Nanobody design against an Ancylobacter DUF2630 protein

The target is a DUF2630 domain-containing protein from Ancylobacter, and the sequence used may be just one domain of it. The site is a helical surface with an adjoining loop, where charged, aromatic and small nonpolar side chains lie close together.

Target sequence: MPKDRTMTDNPNLTDLLSELEAALEDHSYALHTARRPSLTLEDRLAIVRASRETWQRLVVARRALDEAVGVVC

Starting nanobody: DVQLVESGGGLVQPGGSLRLSCAASGRASLLYAMGWFRQAPGKEREFVVAISRFGRTKDAVSLEGRFTISRDNAKNTVYLQINSLRPEDTAVYYCASQFVPRSGLPYSVESMDYWGQGTLVTVSS

Co-folded model of the target and the binder:
Amino acid sequence: MPKDRTMTDNPNLTDLLSELEAALEDHSYALHTARRPSLTLEDRLAIVRASRETWQRLVVARRALDEAVGVVC
Amino acid sequence: DVQLVESGGGLVQPGGSLRLSCAASGRASLLYAMGWFRQAPGKEREFVVAISRFGRTKDAVSLEGRFTISRDNAKNTVYLQINSLRPEDTAVYYCASQFVPRSGLPYSVESMDYWGQGTLVTVSS
């Protein structure tokens, strides 16, 4: 049934998509920056640690979007 | 390795406008974000506005859009435009920057890696 998906009253879908895009940008920045050859070891470790947080933000953003559109596991 | 130098502070009348500048030097090309905090006498340092390398801005909700940030990437400089100045805007304004993005404490005092020395803004008749 193409209409079986629950339609939620969620006027912030644009905001959820924007948050997902922001999370993707920040995570990509962290990974790209971690590979720059000019970094000191200390700076490289800092950006690698930060990439864990950007990854978690991405996971949360993906889940929030899935829940808003009725995609659940 | 990164130096932040603020300028543009001074005495202004209520209702006036002021533009602050923060020039970054040293390894400034590695900065993810730059922004502004302020500290009024007897108060804690508080977030005002920031801009990321991707141009995404965030401002403190209580400031009612009177504070606008812009960035000149060629000069590694950010600007703070303050409009409709009020006496409660009197504070030392600090430029601050992040080397890496932070999701747990975005744009808080704890999440900033570099700080300028501050520039005083006094709003008084």

All structures and outcomes here come from computer prediction rather than measurement, so real binding may differ. Numbering is sequential along each chain, with no antibody numbering scheme. Mutations are always in the binder, and each candidate is made from and compared with the working design, the best so far. At first this is the starting nanobody, which has no reliable predicted pose.

The first candidate combines L31P in CDR1 with S103D in CDR3 and scores below the start. Proline restricts the backbone and aspartate adds negative charge, but neither design docks convincingly, so contacts cannot explain the loss.

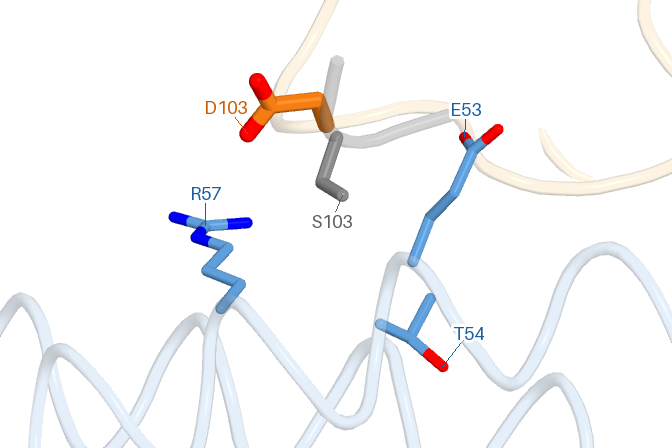
S103D near target Glu53, Thr54 and Arg57, with the old side chain gray, the new one orange and target residues blue. Each close-up shows one of several predicted models, with close polar atoms joined by dashes; the text counts only contacts that most of the models share.

R27Q in CDR1 with P101I in CDR3 gives a poorer predicted binder. The pair removes a positive charge and a rigid ring, and the nanobody's placement remains uncertain.

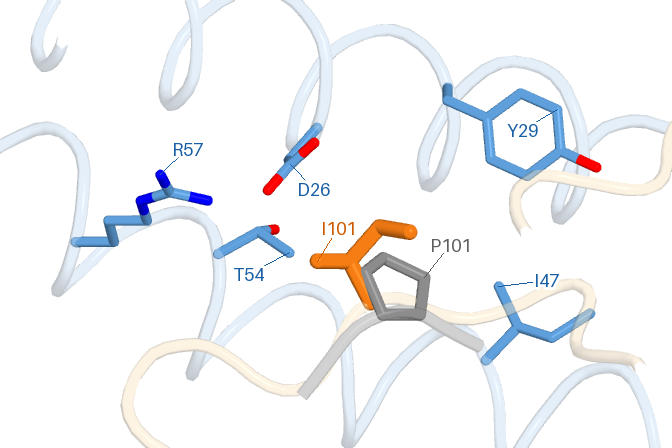
P101I with target Asp26, Tyr29, Ile47, Thr54 and Arg57.

Pairing P101I with R56H in CDR2 brings a predicted loss. Histidine is shorter than arginine and mostly uncharged, but there is still no dependable interface to interpret.

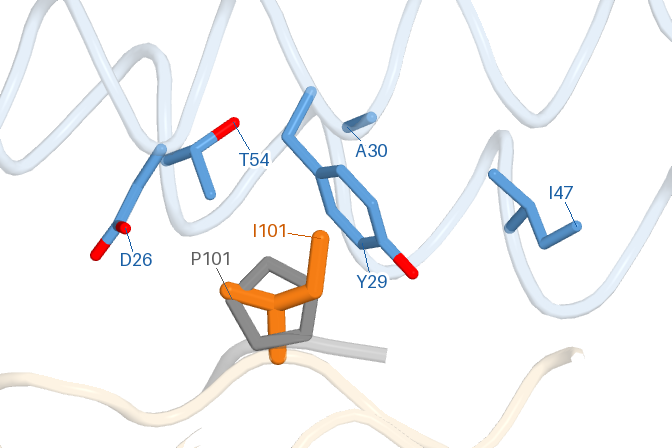
P101I with target Asp26, Tyr29, Ala30, Ile47 and Thr54.

With V100M and L105G, both in CDR3, the modelled interaction gets stronger. A defined pose emerges in which binder Met100 lies against target Tyr29, Ala30, Thr33, Ala46, Ile47 and Ala50, a largely nonpolar patch suited to a flexible, oily side chain. Binder Gly105 makes no lasting contact, though it may let the loop bend differently. Either mutation could be responsible, and both enter the working design.

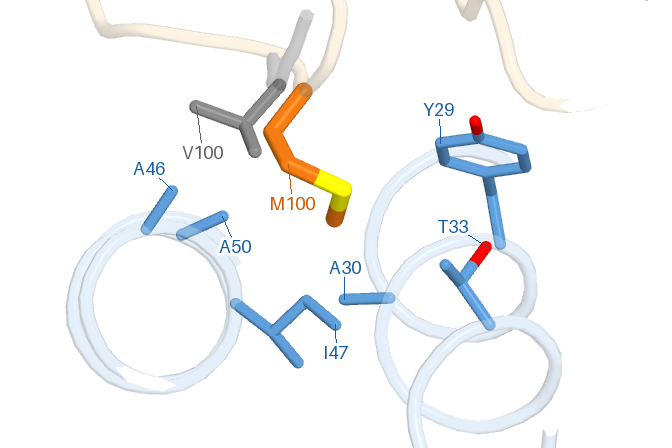
V100M with target Tyr29, Ala30, Thr33, Ala46, Ile47 and Ala50.

F54Y and R56Q in CDR2, with F99W in CDR3, are predicted to diminish binding sharply. In the working design, binder Phe54 rests on target Glu25 and Tyr29, and binder Phe99 on target Asp43, Ala46 and Ile47. Binder Arg56 touches target Ala22 and forms salt bridges to Glu25 and Asp26, despite the target's positive Arg57 nearby. The candidate has no dependable pose, perhaps because glutamine cannot pair charges or because the larger rings fit badly.

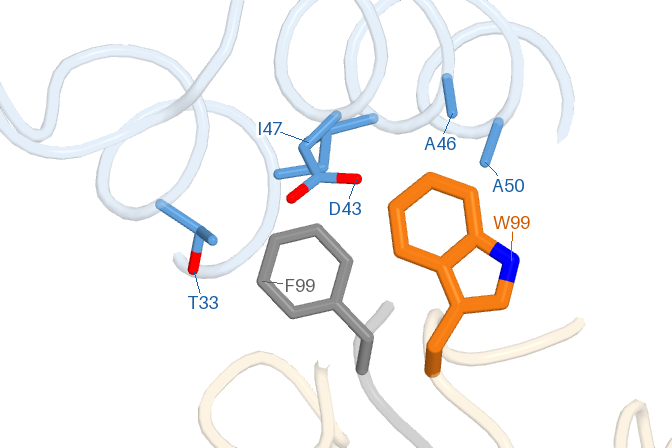
F99W with target Thr33, Asp43, Ala46, Ile47 and Ala50.

Y32L in CDR1 with R56K scores far below the working design. Binder Tyr32 normally hydrogen bonds to target Asp26 and packs against it and Tyr29, whereas leucine has neither a hydroxyl nor a ring. Lysine keeps the charge at position 56 but lacks arginine's broad hydrogen-bonding tip. Either difference could account for the loss of a defined pose.

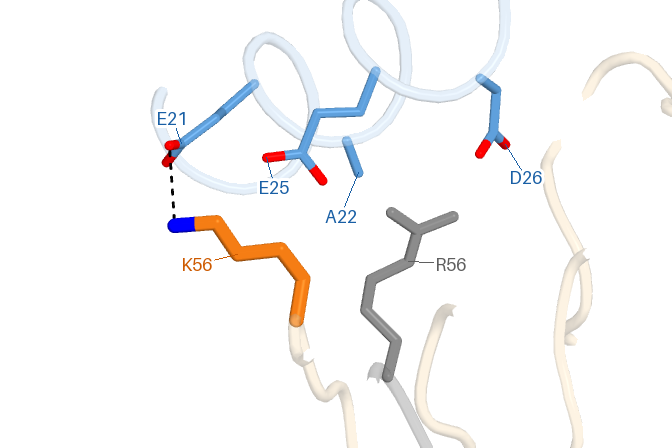
R56K with target Glu21, Ala22, Glu25 and Asp26.

S29E in CDR1 plus S103A yields a predicted gain. Where serine only grazed target Arg36, the longer, negative Glu29 forms a salt bridge with it. Binder Ala103 keeps a backbone hydrogen bond to target Glu53 and swaps serine's side-chain bond for packing, while binder Pro101 picks up target Ala50. The charge pair is a plausible contributor, though not tested alone. Both mutations are kept.

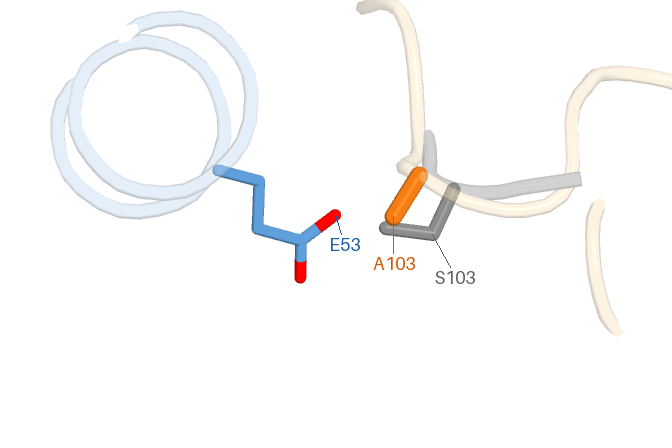
S103A beside target Glu53.

With R53F in CDR2 and M100V, the modelled interaction gets much weaker. Binder Arg53 had leaned on target Tyr29, and Met100 had spanned the nonpolar patch. Valine has less reach and phenylalanine removes a charge, but with no trustworthy pose their effects cannot be separated.

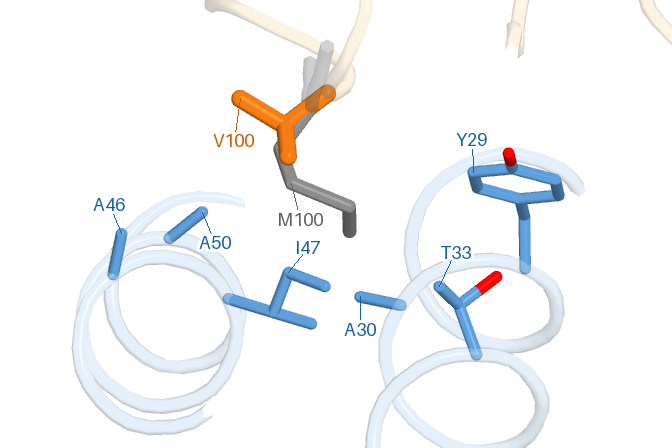
M100V with target Tyr29, Ala30, Thr33, Ala46, Ile47 and Ala50.

R27K and L31V, both in CDR1, make a poorer predicted binder. Lysine preserves arginine's salt bridge to target Asp43, and valine, like leucine, only brushes target Tyr29. The losses lie elsewhere: binder Glu29 no longer pairs with target Arg36, and binder Met100 and Pro101 lose target Ala46 and Ala50, respectively. Even conservative changes seem able to shift how the loops sit.

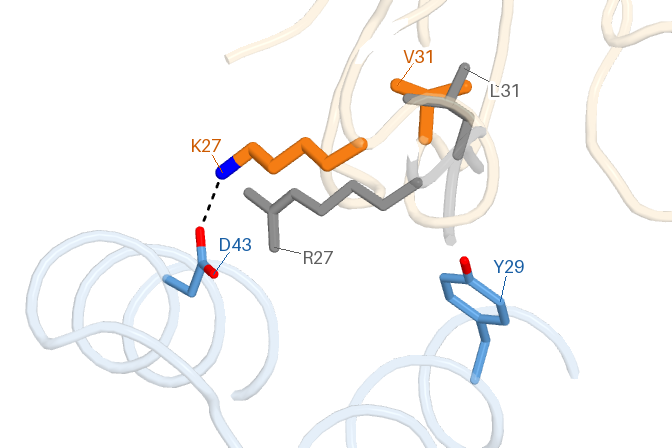
R27K and L31V with target Tyr29 and Asp43.

R27K together with R53F produces a large predicted loss. The replaced arginines had contacted target Asp43 and Tyr29, and the nanobody can no longer be placed reliably. Since the preceding candidate stayed docked with Lys27, suspicion falls on Phe53 in this setting, or on the combination.

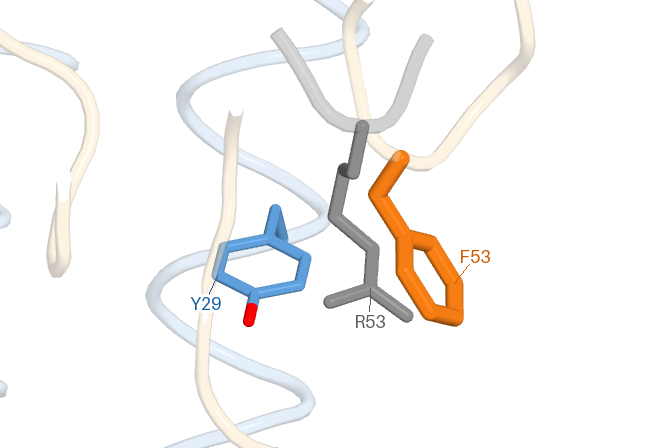
R53F beside target Tyr29.

Q98R, M100V and S111E, all in CDR3, are predicted to boost binding. Binder Val100 covers only target Ala46, Ile47 and Ala50, less than methionine did. Binder Phe99 gains target Thr33 but loses Ala46, binder Ala103 meets target Arg57, and binder Pro101 leaves target Ala50. Binder Arg102 also moves away from target Arg49, which may ease repulsion. Positions 98 and 111 make no steady target contact before or after, so any effect is probably through loop shape or overall charge distribution. All three are carried forward, showing that the pose does not require methionine.

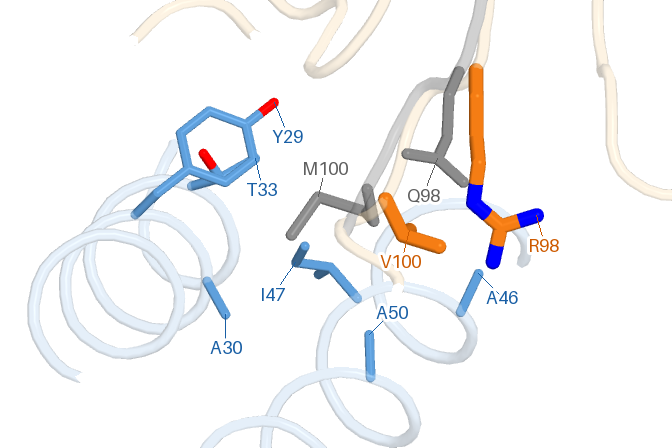
M100V and Q98R with target Tyr29, Ala30, Thr33, Ala46, Ile47 and Ala50.

The candidate with F54A and F99L is a far poorer predicted binder. Binder Phe54 had covered target Glu25 and Tyr29, while Phe99 packed on target Thr33, Asp43 and Ile47 and made a backbone hydrogen bond to Tyr29. No reliable pose remains. As the earlier candidate with larger rings also lost its pose, a close fit may matter more than size.

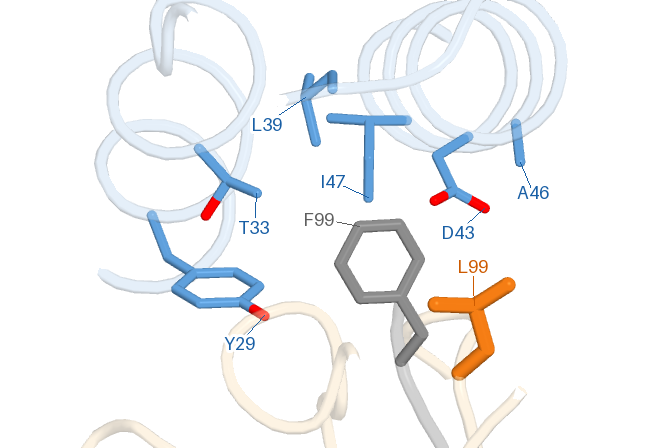
F99L with target Tyr29, Thr33, Leu39, Asp43, Ala46 and Ile47.

R56P, V100R and A103D score well below the working design. Proline cannot replace arginine's salt bridge to target Glu25, and Arg100 brings a charge to the position that faced nonpolar target Ala46, Ile47 and Ala50. Aspartate replaces the methyl group that touched target Arg57. Any of these might explain why the pose becomes uncertain.

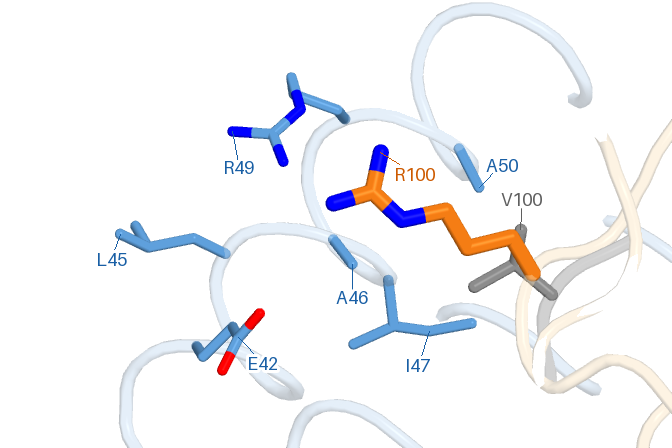
V100R laid onto the earlier design's pose, with target Glu42, Leu45, Ala46, Ile47, Arg49 and Ala50.

F54K, R56H and P101H weaken the modelled interaction greatly. Besides removing the ring and the arginine next to target Glu25, they replace the compact proline that nestles against target Asp26, Tyr29 and Thr54. Docking becomes unreliable, so a positive charge at position 54 does not appear to make up for these changes.

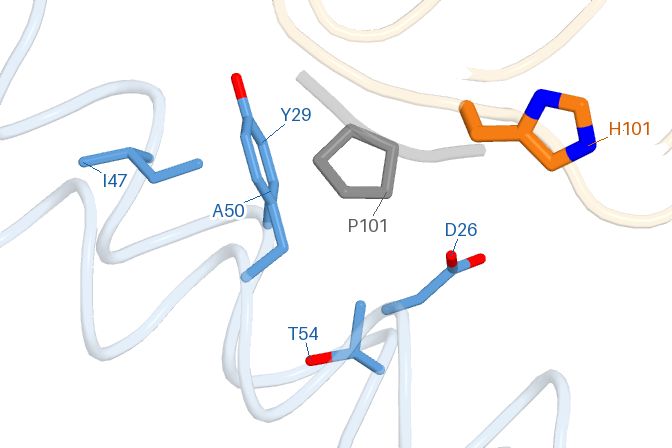
P101H laid onto the earlier design's pose, with target Asp26, Tyr29, Ile47, Ala50 and Thr54.

S52D and R53F in CDR2 score above the working design. Binder Phe53 takes over arginine's packing on target Tyr29, a natural partner for an aromatic ring, and binder Glu29 gains a hydrogen bond to target Ser38. However, Asp52 sits near the like-charged target Asp26, where serine had no lasting contact. Binder Leu30 also loses target Tyr29 and Arg36, and binder Val100 loses target Ala46. The contacts do not fully explain the gain. R53F appeared in two earlier large losses, so its value seems to depend on the surrounding sequence. Both mutations join the working design.

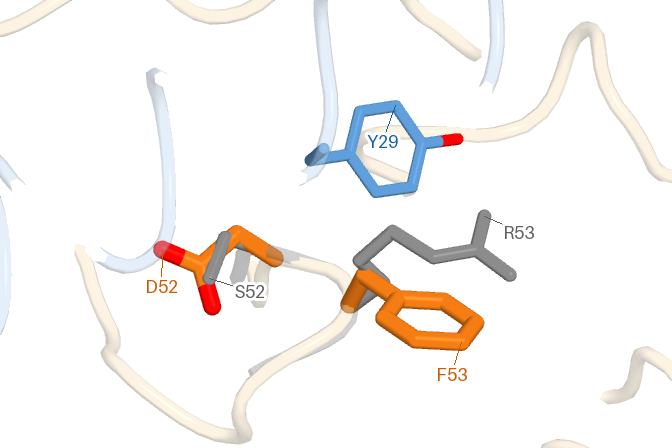
R53F and S52D with target Tyr29.

A steep predicted loss follows R56S with P101L. Serine is too short and neutral to reproduce the salt bridges to target Glu25 and Asp26. Leucine is bulkier and more flexible than the proline that fitted against target Asp26, Tyr29 and Thr54. The candidate has no well-defined pose.

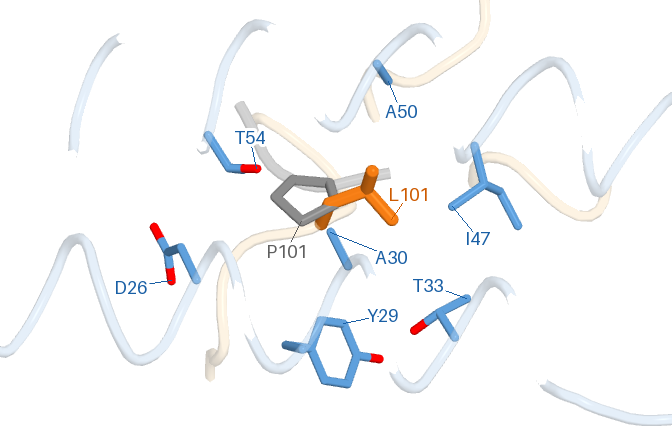
P101L with target Asp26, Tyr29, Ala30, Thr33, Ile47, Ala50 and Thr54.

E29S with L31I leaves predicted binding about the same. Binder Ser29 still touches target Arg36 but lacks glutamate's hydrogen bond to Ser38, while binder Ile31 makes a backbone hydrogen bond to target Tyr29, which leucine only skimmed. The two may offset each other, and glutamate is apparently not essential here. The working design is unchanged.

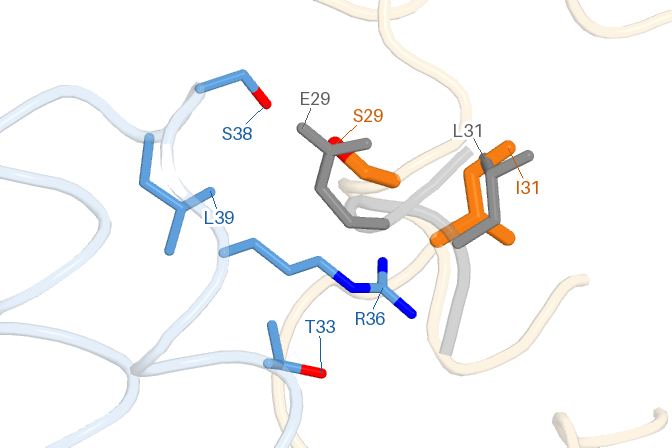
E29S and L31I with target Thr33, Arg36, Ser38 and Leu39.

R27Y and F99Q are predicted to diminish binding. Binder Arg27 had a salt bridge to target Asp43 and a hydrogen bond to the Ser38 backbone, but tyrosine only grazes Ser38. Polar Gln99 just reaches target Asp43, giving up phenylalanine's packing on it, Thr33 and Ile47. New contacts from binder Glu29 to target Arg36 and from binder Leu30 to target Asp43 do not seem to compensate.

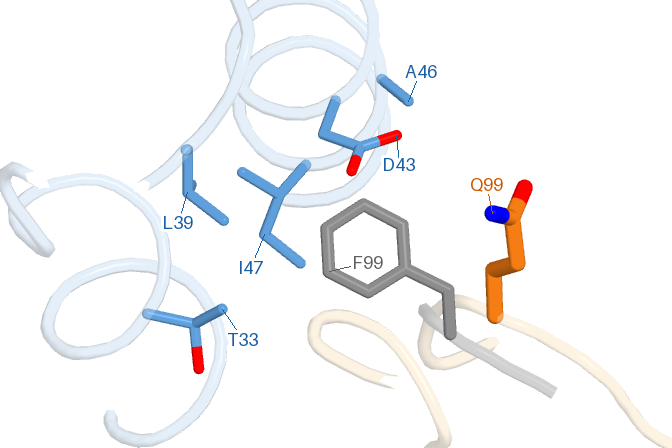
F99Q with target Thr33, Leu39, Asp43, Ala46 and Ile47.

With E29Q and R56Q, the modelled interaction is much weaker. Binder Gln29 loses the bond to target Ser38 and scarcely meets Arg36, although binder Leu30 now packs there. Binder Gln56 has no steady contact, forfeiting the salt bridges to target Glu25 and Asp26. Because serine was tolerated at position 29, losing Arg56 is the likelier main cause.

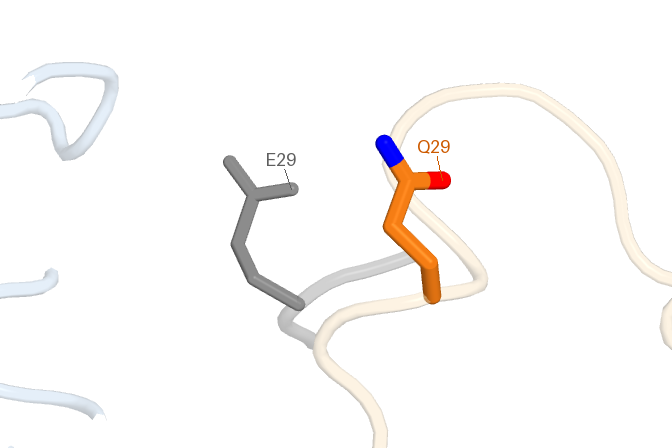
E29Q with the old binder laid onto the new pose, where no target residue is close enough to be drawn.

The best design overall carries S29E, S52D, R53F, Q98R, S103A, L105G and S111E, with position 100 back at its original valine. It is a far better predicted binder than the start and has a confidently modelled interface.

Final nanobody: DVQLVESGGGLVQPGGSLRLSCAASGRAELLYAMGWFRQAPGKEREFVVAIDFFGRTKDAVSLEGRFTISRDNAKNTVYLQINSLRPEDTAVYYCASRFVPRAGGPYSVEEMDYWGQGTLVTVSS

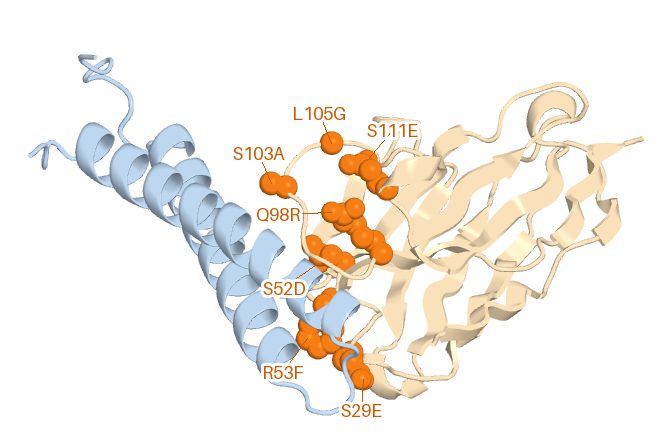
The final complex, with the target pale blue, the binder pale orange and side chains that differ from the start as orange spheres.

The predictions favor a binder that surrounds target Tyr29 with rings, here Tyr32, Phe53, Phe54 and Pro101, with Tyr32 also hydrogen bonding to target Asp26. Next to these, the patch around target Thr33, Ile47 and Ala50 suits phenylalanine at binder position 99 and a nonpolar valine or methionine at 100, while a small alanine at 103 fits against target Arg57. Arginines serve the acidic edges, with binder Arg56 reaching target Glu25 and Asp26, and binder Arg27 reaching target Asp43. Binder positions 29 and 31 appear to allow more variation.

The predictions disfavor replacing binder Arg56, Phe54, Phe99 or Pro101, since every candidate that does so scores lower. The same holds for replacing Arg27 or Tyr32, or introducing Arg100 or Asp103. These mutations were always made alongside others, so each warning is an inference, strongest for Arg56.